The target is 5-formyltetrahydrofolate cyclo-ligase from Sutterellaceae, possibly a single domain of it.

Target sequence: MDKKLLRKELLAVRQEIAATRPEAAKELARNIVGWLEANPQFSSVGLYYPIQSEPDLMEALGAWQSEKPGRMLALPVVMKGKMGYYQWTPGVEMVESGFHIMVPKEKIPVVPQVLLAPCIGFSDIGCRLGYGAGWFDRTLPTIKPAPVTVAVSYEACNATGRLEAEPHDILLQWIATERDVRPAAKL

Starting minibinder sequence: MKIVPLYAVHPDGIPEVVEVPLSEIKRDMTLEEIIELLKKEGGVEEQVIKNSFELVKKKIKSLDFNN

Co-folded model of the target and the binder:
Amino acid sequence: MDKKLLRKELLAVRQEIAATRPEAAKELARNIVGWLEANPQFSSVGLYYPIQSEPDLMEALGAWQSEKPGRMLALPVVMKGKMGYYQWTPGVEMVESGFHIMVPKEKIPVVPQVLLAPCIGFSDIGCRLGYGAGWFDRTLPTIKPAPVTVAVSYEACNATGRLEAEPHDILLQWIATERDVRPAAKL
Amino acid sequence: MKIVPLYAVHPDGIPEVVEVPLSEIKRDMTLEEIIELLKKEGGVEEQVIKNSFELVKKKIKSLDFNN
């Protein structure tokens, strides 16, 4: 399996969806919010600032955060060689970090209970295809208590049968797409 | 002493922030100078700095060196 070629192919699929079906990101965000509402024990969520046609969840999750006291959102930032999650609230002061990526100016650490991981591709068992930088895989084991992990992608980026987990890869527990939010298969 | 954040962006879109004294920054820094600065202040990998150079340079040009 050549992950480089698969990554290129699935990035193109995601870009096509973003260009031709802009409602898909909203459907995906709605499904994630519905899943969070059905799981009220979760009050802190790590999300991402979207890049490269990643589905934009920020408006919908911002609304979810604003509906109840005690709900927290966080964005990943690397500081001193370590990735952490830092509080984001709609309307807080943000600064541009480059490539039109905004980060909270004030860095307030959060321990997320749920991690939303953007995936270029995924498999039914929760294997994630990312950009190859490895920050998610290196950071996830350091978060205590262990968060619930959710692969975030479009259904057309399902690469089951083409994407194999490497020994050091961490399988994600849930798959969220514009179709549904479902547990990853256990086989 | 005024501390400003400079950012390098990893391929996965995750920003790496380096807090730098404004006194260490010049408006027209070369790539080599930015590499040395971000390695010194934040230990950022050289290739990540190279990939982020135009954005770091643009951020530096936007800074208010008179305040």

All structures and binding outcomes here were predicted by computation, and none was measured.

## Candidate 1: I14M/E41N/G42E

I14M/E41N/G42E likely disfavored complex formation strongly relative to the starting design, the first reference. Binder Ile14, on the second strand, had nestled against target Pro76, Val77, Met83 and Trp135, whereas Glu41 and Gly42 made little or no contact. The variant could not be placed reliably, leaving its contacts unknown.

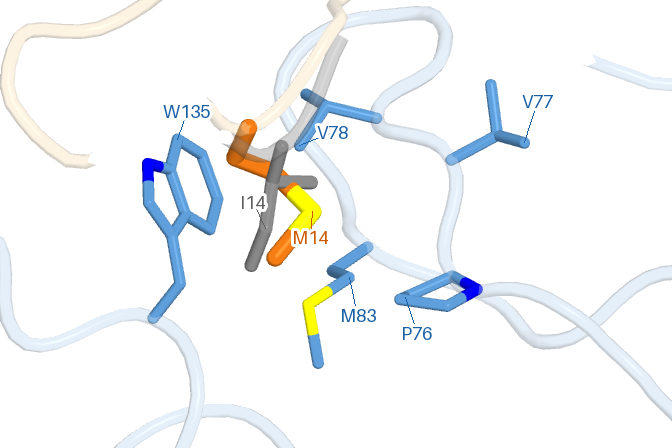
I14M beside target Pro76, Met83 and Trp135, with the old side chain gray, the new one orange and target residues blue. Dashes in these pictures mark polar contacts in a single prediction; the text counts only contacts that most of the models share.

## Candidate 2: I14M

I14M alone greatly weakened predicted binding. Again no dependable complex emerged, so this edit was sufficient to account for the previous result. Methionine is hydrophobic but longer and more flexible than isoleucine, suggesting that the patch around target Pro76 and Met83 selects for shape as well.

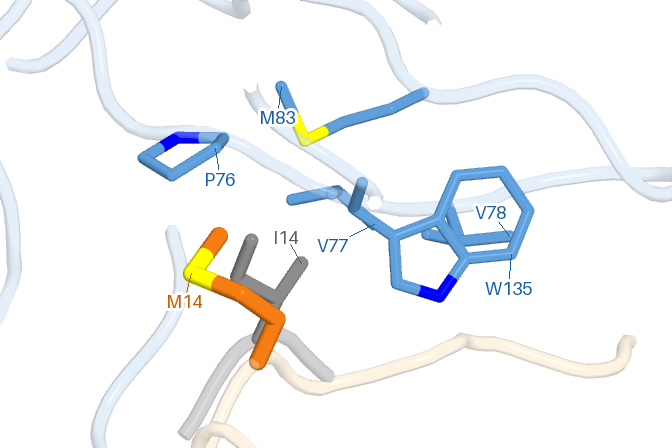
I14M laid onto the reference pose, near target Pro76, Met83 and Trp135.

## Candidate 3: P11E

P11E left predicted binding essentially unchanged and was not kept. The binder's loop proline had only grazed target Ile51, Gln52, Tyr131 and Ala133, and glutamate grazed all but Ala133. Such a peripheral position could apparently accommodate a charge.

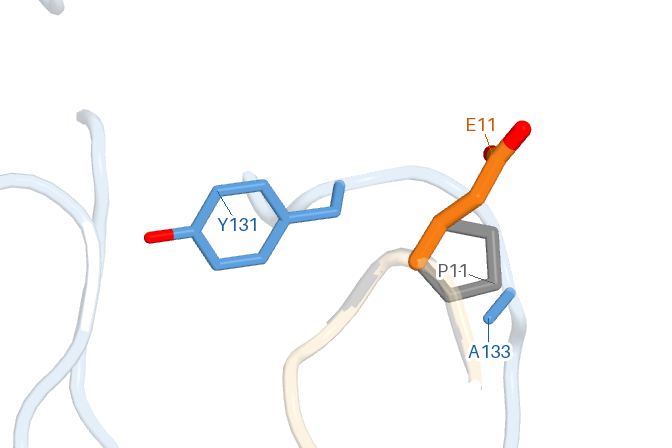
P11E near target Tyr131 and Ala133.

## Candidate 4: E41N/I49K/N51E

Relative to the reference, E41N/I49K/N51E greatly strengthened the modelled association. On the binder's second helix, Glu51 rested against target Phe99, which asparagine had only brushed. Lys49 came just within reach of that ring, while position 41 stayed clear of the target. Binder Val9 also gained target Ser97, and Gln47 hydrogen-bonded to the target's Ala133 backbone, although Ile14 and Val17 lost target Val77.

Glutamate's extra methylene may have covered Phe99 better, but no edit could be credited individually. This variant became the reference.

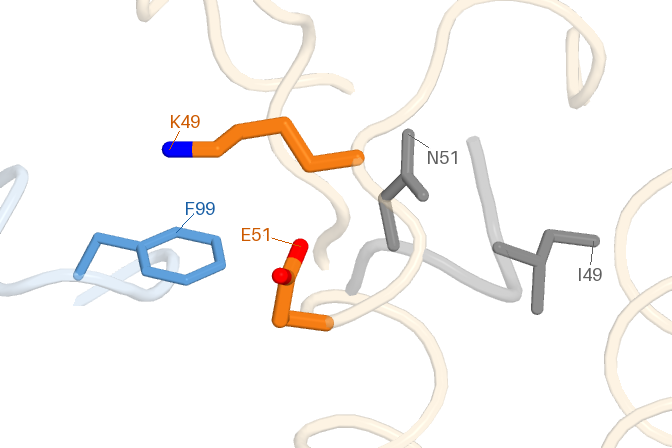
N51E and I49K beside target Phe99.

## Candidate 5: P11H/I14D/E51P

The P11H/I14D/E51P variant was predicted to bind far more weakly than the reference, and yielded no reliable pose. Binder Pro11 had lain against target Ala133, Ile14 against Pro76 and Met83, and Glu51 against Phe99. Aspartate would bring charge to a hydrophobic patch and proline could disturb the helix, but their effects were not separated.

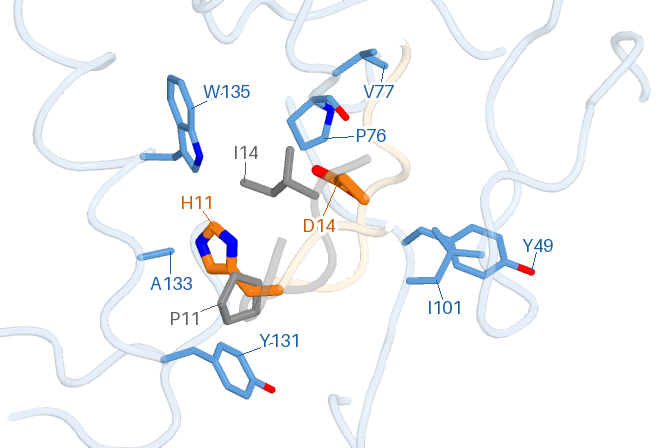
I14D and P11H laid onto the reference pose, near target Pro76, Tyr131, Ala133 and Trp135.

## Candidate 6: D12E/E16K/L55F

D12E/E16K/L55F likely disfavored complex formation by a wide margin. In the binder's loop, Glu12 retained target Tyr131 and Ala133 and added hydrogen bonds to the backbone of Ala133 and Gly134. Lys16 still touched target Val78, but Phe55 left Phe99 for Glu96 and Ser97. Binder His10 and Gln47 lost their hydrogen bonds to target Trp135 and Ala133, respectively. The new bonds apparently could not offset the disruption elsewhere.

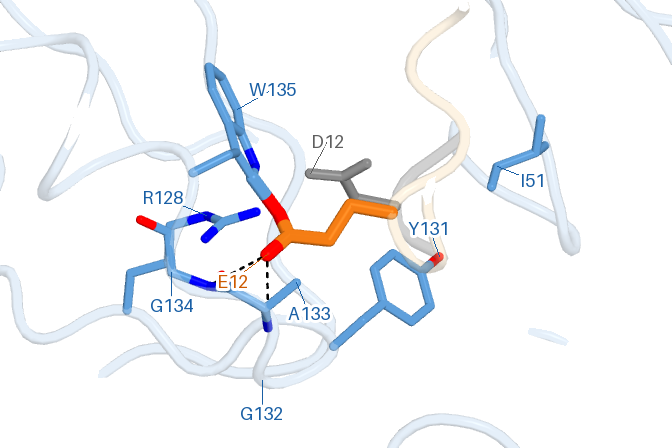
D12E beside target Tyr131, Ala133, Gly134 and Trp135.

## Candidate 7: A8L

A8L improved predicted binding. On the binder's first strand, leucine only skimmed target Ser97, as alanine had, and binder Gln47 lost its hold on target Ala133. The contacts therefore did not explain the gain, although leucine, a better strand former, may have steadied the binder itself. The edit was carried into the reference.

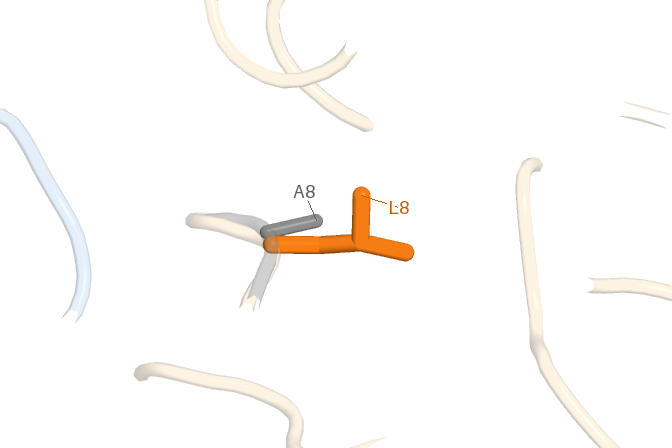
A8L, with no target residue close enough to be drawn.

## Candidate 8: H10L/D12K/E16Y

H10L/D12K/E16Y sharply weakened predicted binding to the target, and no credible pose remained. Binder His10 had both leaned on target Trp135 and hydrogen-bonded to it, while Asp12 met Tyr131 and Ala133, and Glu16 met Val78. Leucine's side chain cannot hydrogen-bond, and lysine reversed the loop residue's charge. Any of the three edits could have contributed.

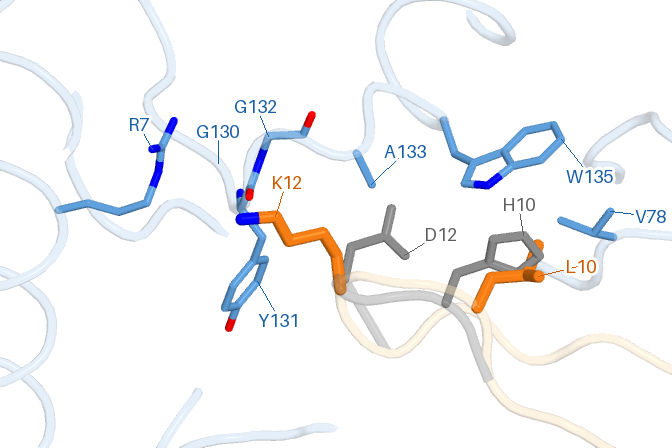
D12K and H10L laid onto the reference pose, near target Tyr131, Ala133 and Trp135.

## Candidate 9: G42K

Relative to the reference, G42K did not appreciably alter the modelled association and was not retained. Like glycine, lysine in this binder loop made only glancing contact with target Lys80 and Gly81. Its charge probably stayed in solvent, where a neighboring lysine would matter little.

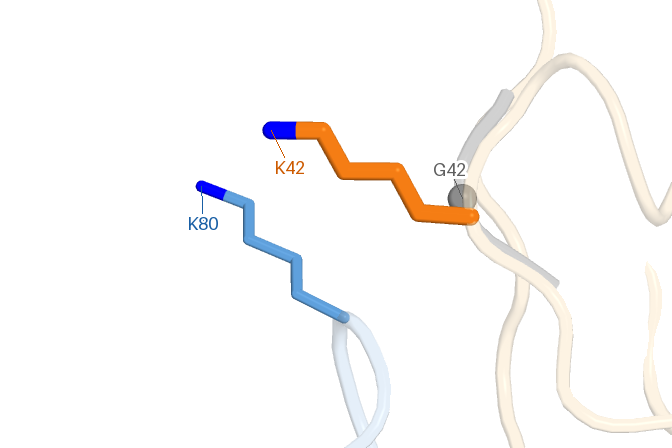
G42K near target Lys80.

## Candidate 10: V17M

The V17M variant was predicted to bind more tightly and became the reference. Like valine, Met17 on the binder's second strand formed a backbone hydrogen bond with target Val78 and lay against Met79. Binder Val44 lost target Gly81. With no new partner gained, the reason was uncertain, but the longer, pliable side chain may have fitted Met79 more closely.

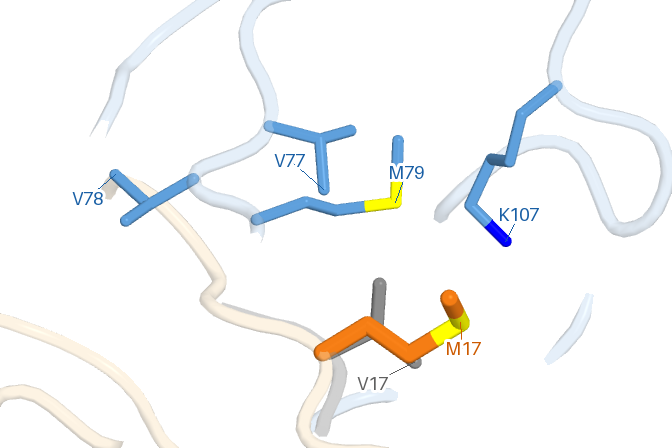
V17M beside target Val77, Val78, Met79 and Lys107.

## Candidate 11: Y7W/I14V/E16S

Y7W/I14V/E16S likely disfavored complex formation considerably. Binder Tyr7 had covered target Val95, Ser97 and Val103 and hydrogen-bonded to Lys107. Tryptophan, lacking the hydroxyl, lost that bond and exchanged Val95 for Val77. Val14 and Ser16 kept their predecessors' partners with smaller side chains, while binder Val9, Val44 and Ser52 lost target Ser97, Trp135 and Phe99, respectively. Gains at binder Pro15 and Glu45 evidently did not compensate.

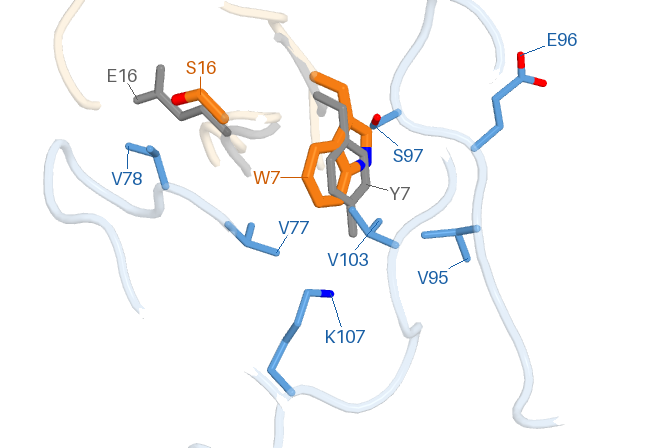
Y7W and E16S near target Val78, Val95, Ser97, Val103 and Lys107.

## Candidate 12: I14L/V44Y/Q47G

I14L/V44Y/Q47G weakened predicted binding. Binder Leu14 reached target Val78 and Trp135 in addition to Pro76 and Met83. However, the loop edits removed Val44's contact with target Trp135 and the contact with Ala133 that Gln47 had by then regained. Binder Asp12 also lost Ala133. The loop losses may have outweighed leucine's wider reach, or leucine itself may have fitted poorly.

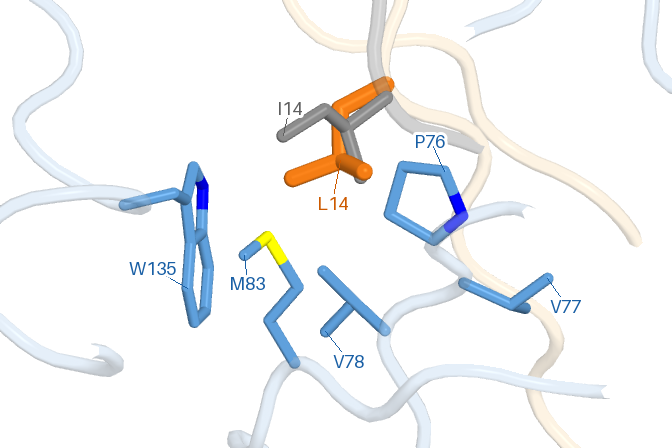
I14L among target Pro76, Val78, Met83 and Trp135.

## Candidate 13: P15V

P15V weakened modelled binding to the target. On the binder's second strand, valine preserved proline's backbone hydrogen bond with target Val78 and its contact with Val103, and added Ser97 and Ile101. Binder Ile14 gained target Trp135, but Ser52 lost Phe99. Proline's rigid ring may have held the strand in a shape that mattered more than the extra contacts.

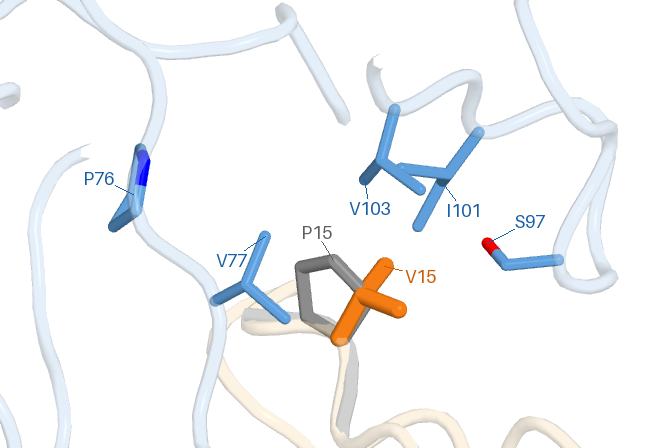
P15V beside target Ser97, Ile101 and Val103.

## Candidate 14: P15V/E51V/L55Y

Relative to the reference, P15V/E51V/L55Y greatly weakened the predicted association. Binder Val15 behaved as before, and Val51 still touched target Phe99. Tyr55 left Phe99 for Glu96 and Ser97, hydrogen-bonding to the Glu96 backbone. The deficit exceeded that of P15V alone, implicating one or both helix edits. As in candidate 6, an aromatic residue at position 55 abandoned Phe99, which suggested that leucine fitted there better.

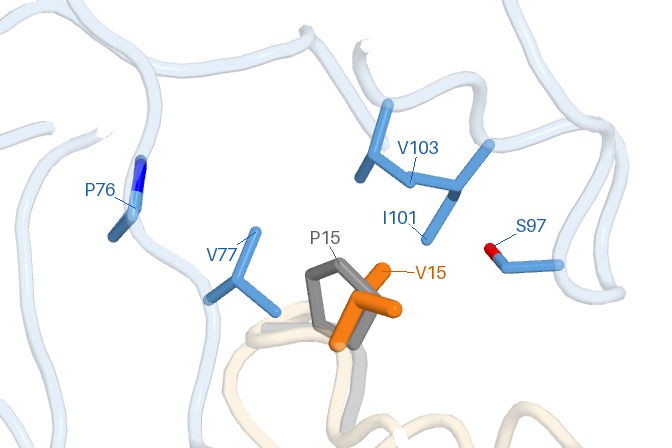
P15V in the triple variant, near target Ser97, Ile101 and Val103.

## Candidate 15: V9I/P15M/V44W

The V9I/P15M/V44W variant was predicted to bind far more weakly than the reference. Binder Val9 had contacted target Ser97, Gly98 and Phe99, whereas isoleucine met only Ile101. Met15 kept the backbone bond to target Val78 and added Ile101, but Trp44 scarcely reached Trp135, and binder Ser52 lost Phe99. Together, the larger side chains seemed to unseat the existing fit.

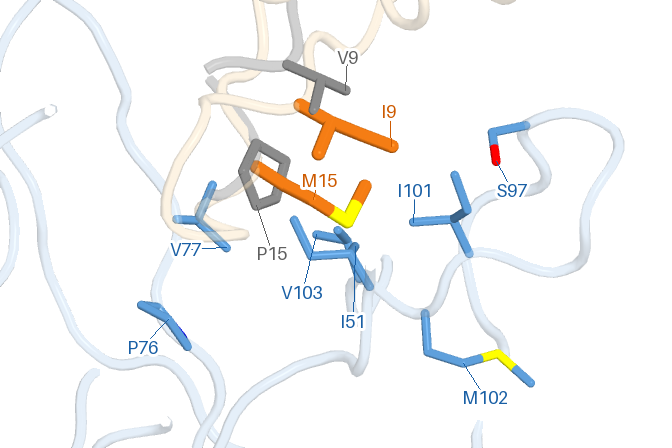
P15M and V9I near target Ser97, Ile101 and Val103.

## What the target favors

The best design was candidate 10, which carried A8L/V17M/E41N/I49K/N51E. Its interface was modelled with confidence, and it was predicted to bind far better than the starting design.

Final sequence: MKIVPLYLVHPDGIPEMVEVPLSEIKRDMTLEEIIELLKKNGGVEEQVKKESFELVKKKIKSLDFNN

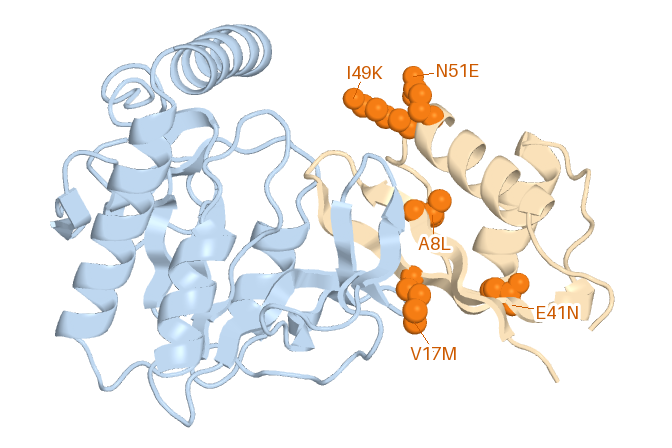
The final complex, with the target pale blue, the binder pale orange and side chains that differ from the start as orange spheres.

The predictions favored a binder strand paired with target Val78 through the backbones of positions 15 and 17. Along it they preferred branched Ile14 against target Pro76 and Met83, rigid Pro15 against Val103, and flexible Met17 against Met79. Leucine was favored at binder position 8, despite minimal contact.

Other preferences rested on combined edits and were less certain. Target Phe99 and its neighbors were best covered by compact, aliphatic Val9 and Leu55, together with Glu51 and Ser52. Binder Tyr7 and His10 supplied rings able to hydrogen-bond to target Lys107 and Trp135, respectively, while Asp12, Val44 and Gln47 lined the target's Tyr131–Trp135 segment. Binder positions 11 and 42 tolerated glutamate and lysine, respectively.

The predictions argued most directly against methionine at position 14 and valine at 15, and more tentatively against charge at 14 and aromatic bulk at 44 or 55. Additional contacts did not by themselves signal better predicted binding, particularly when coverage of target Phe99 was lost.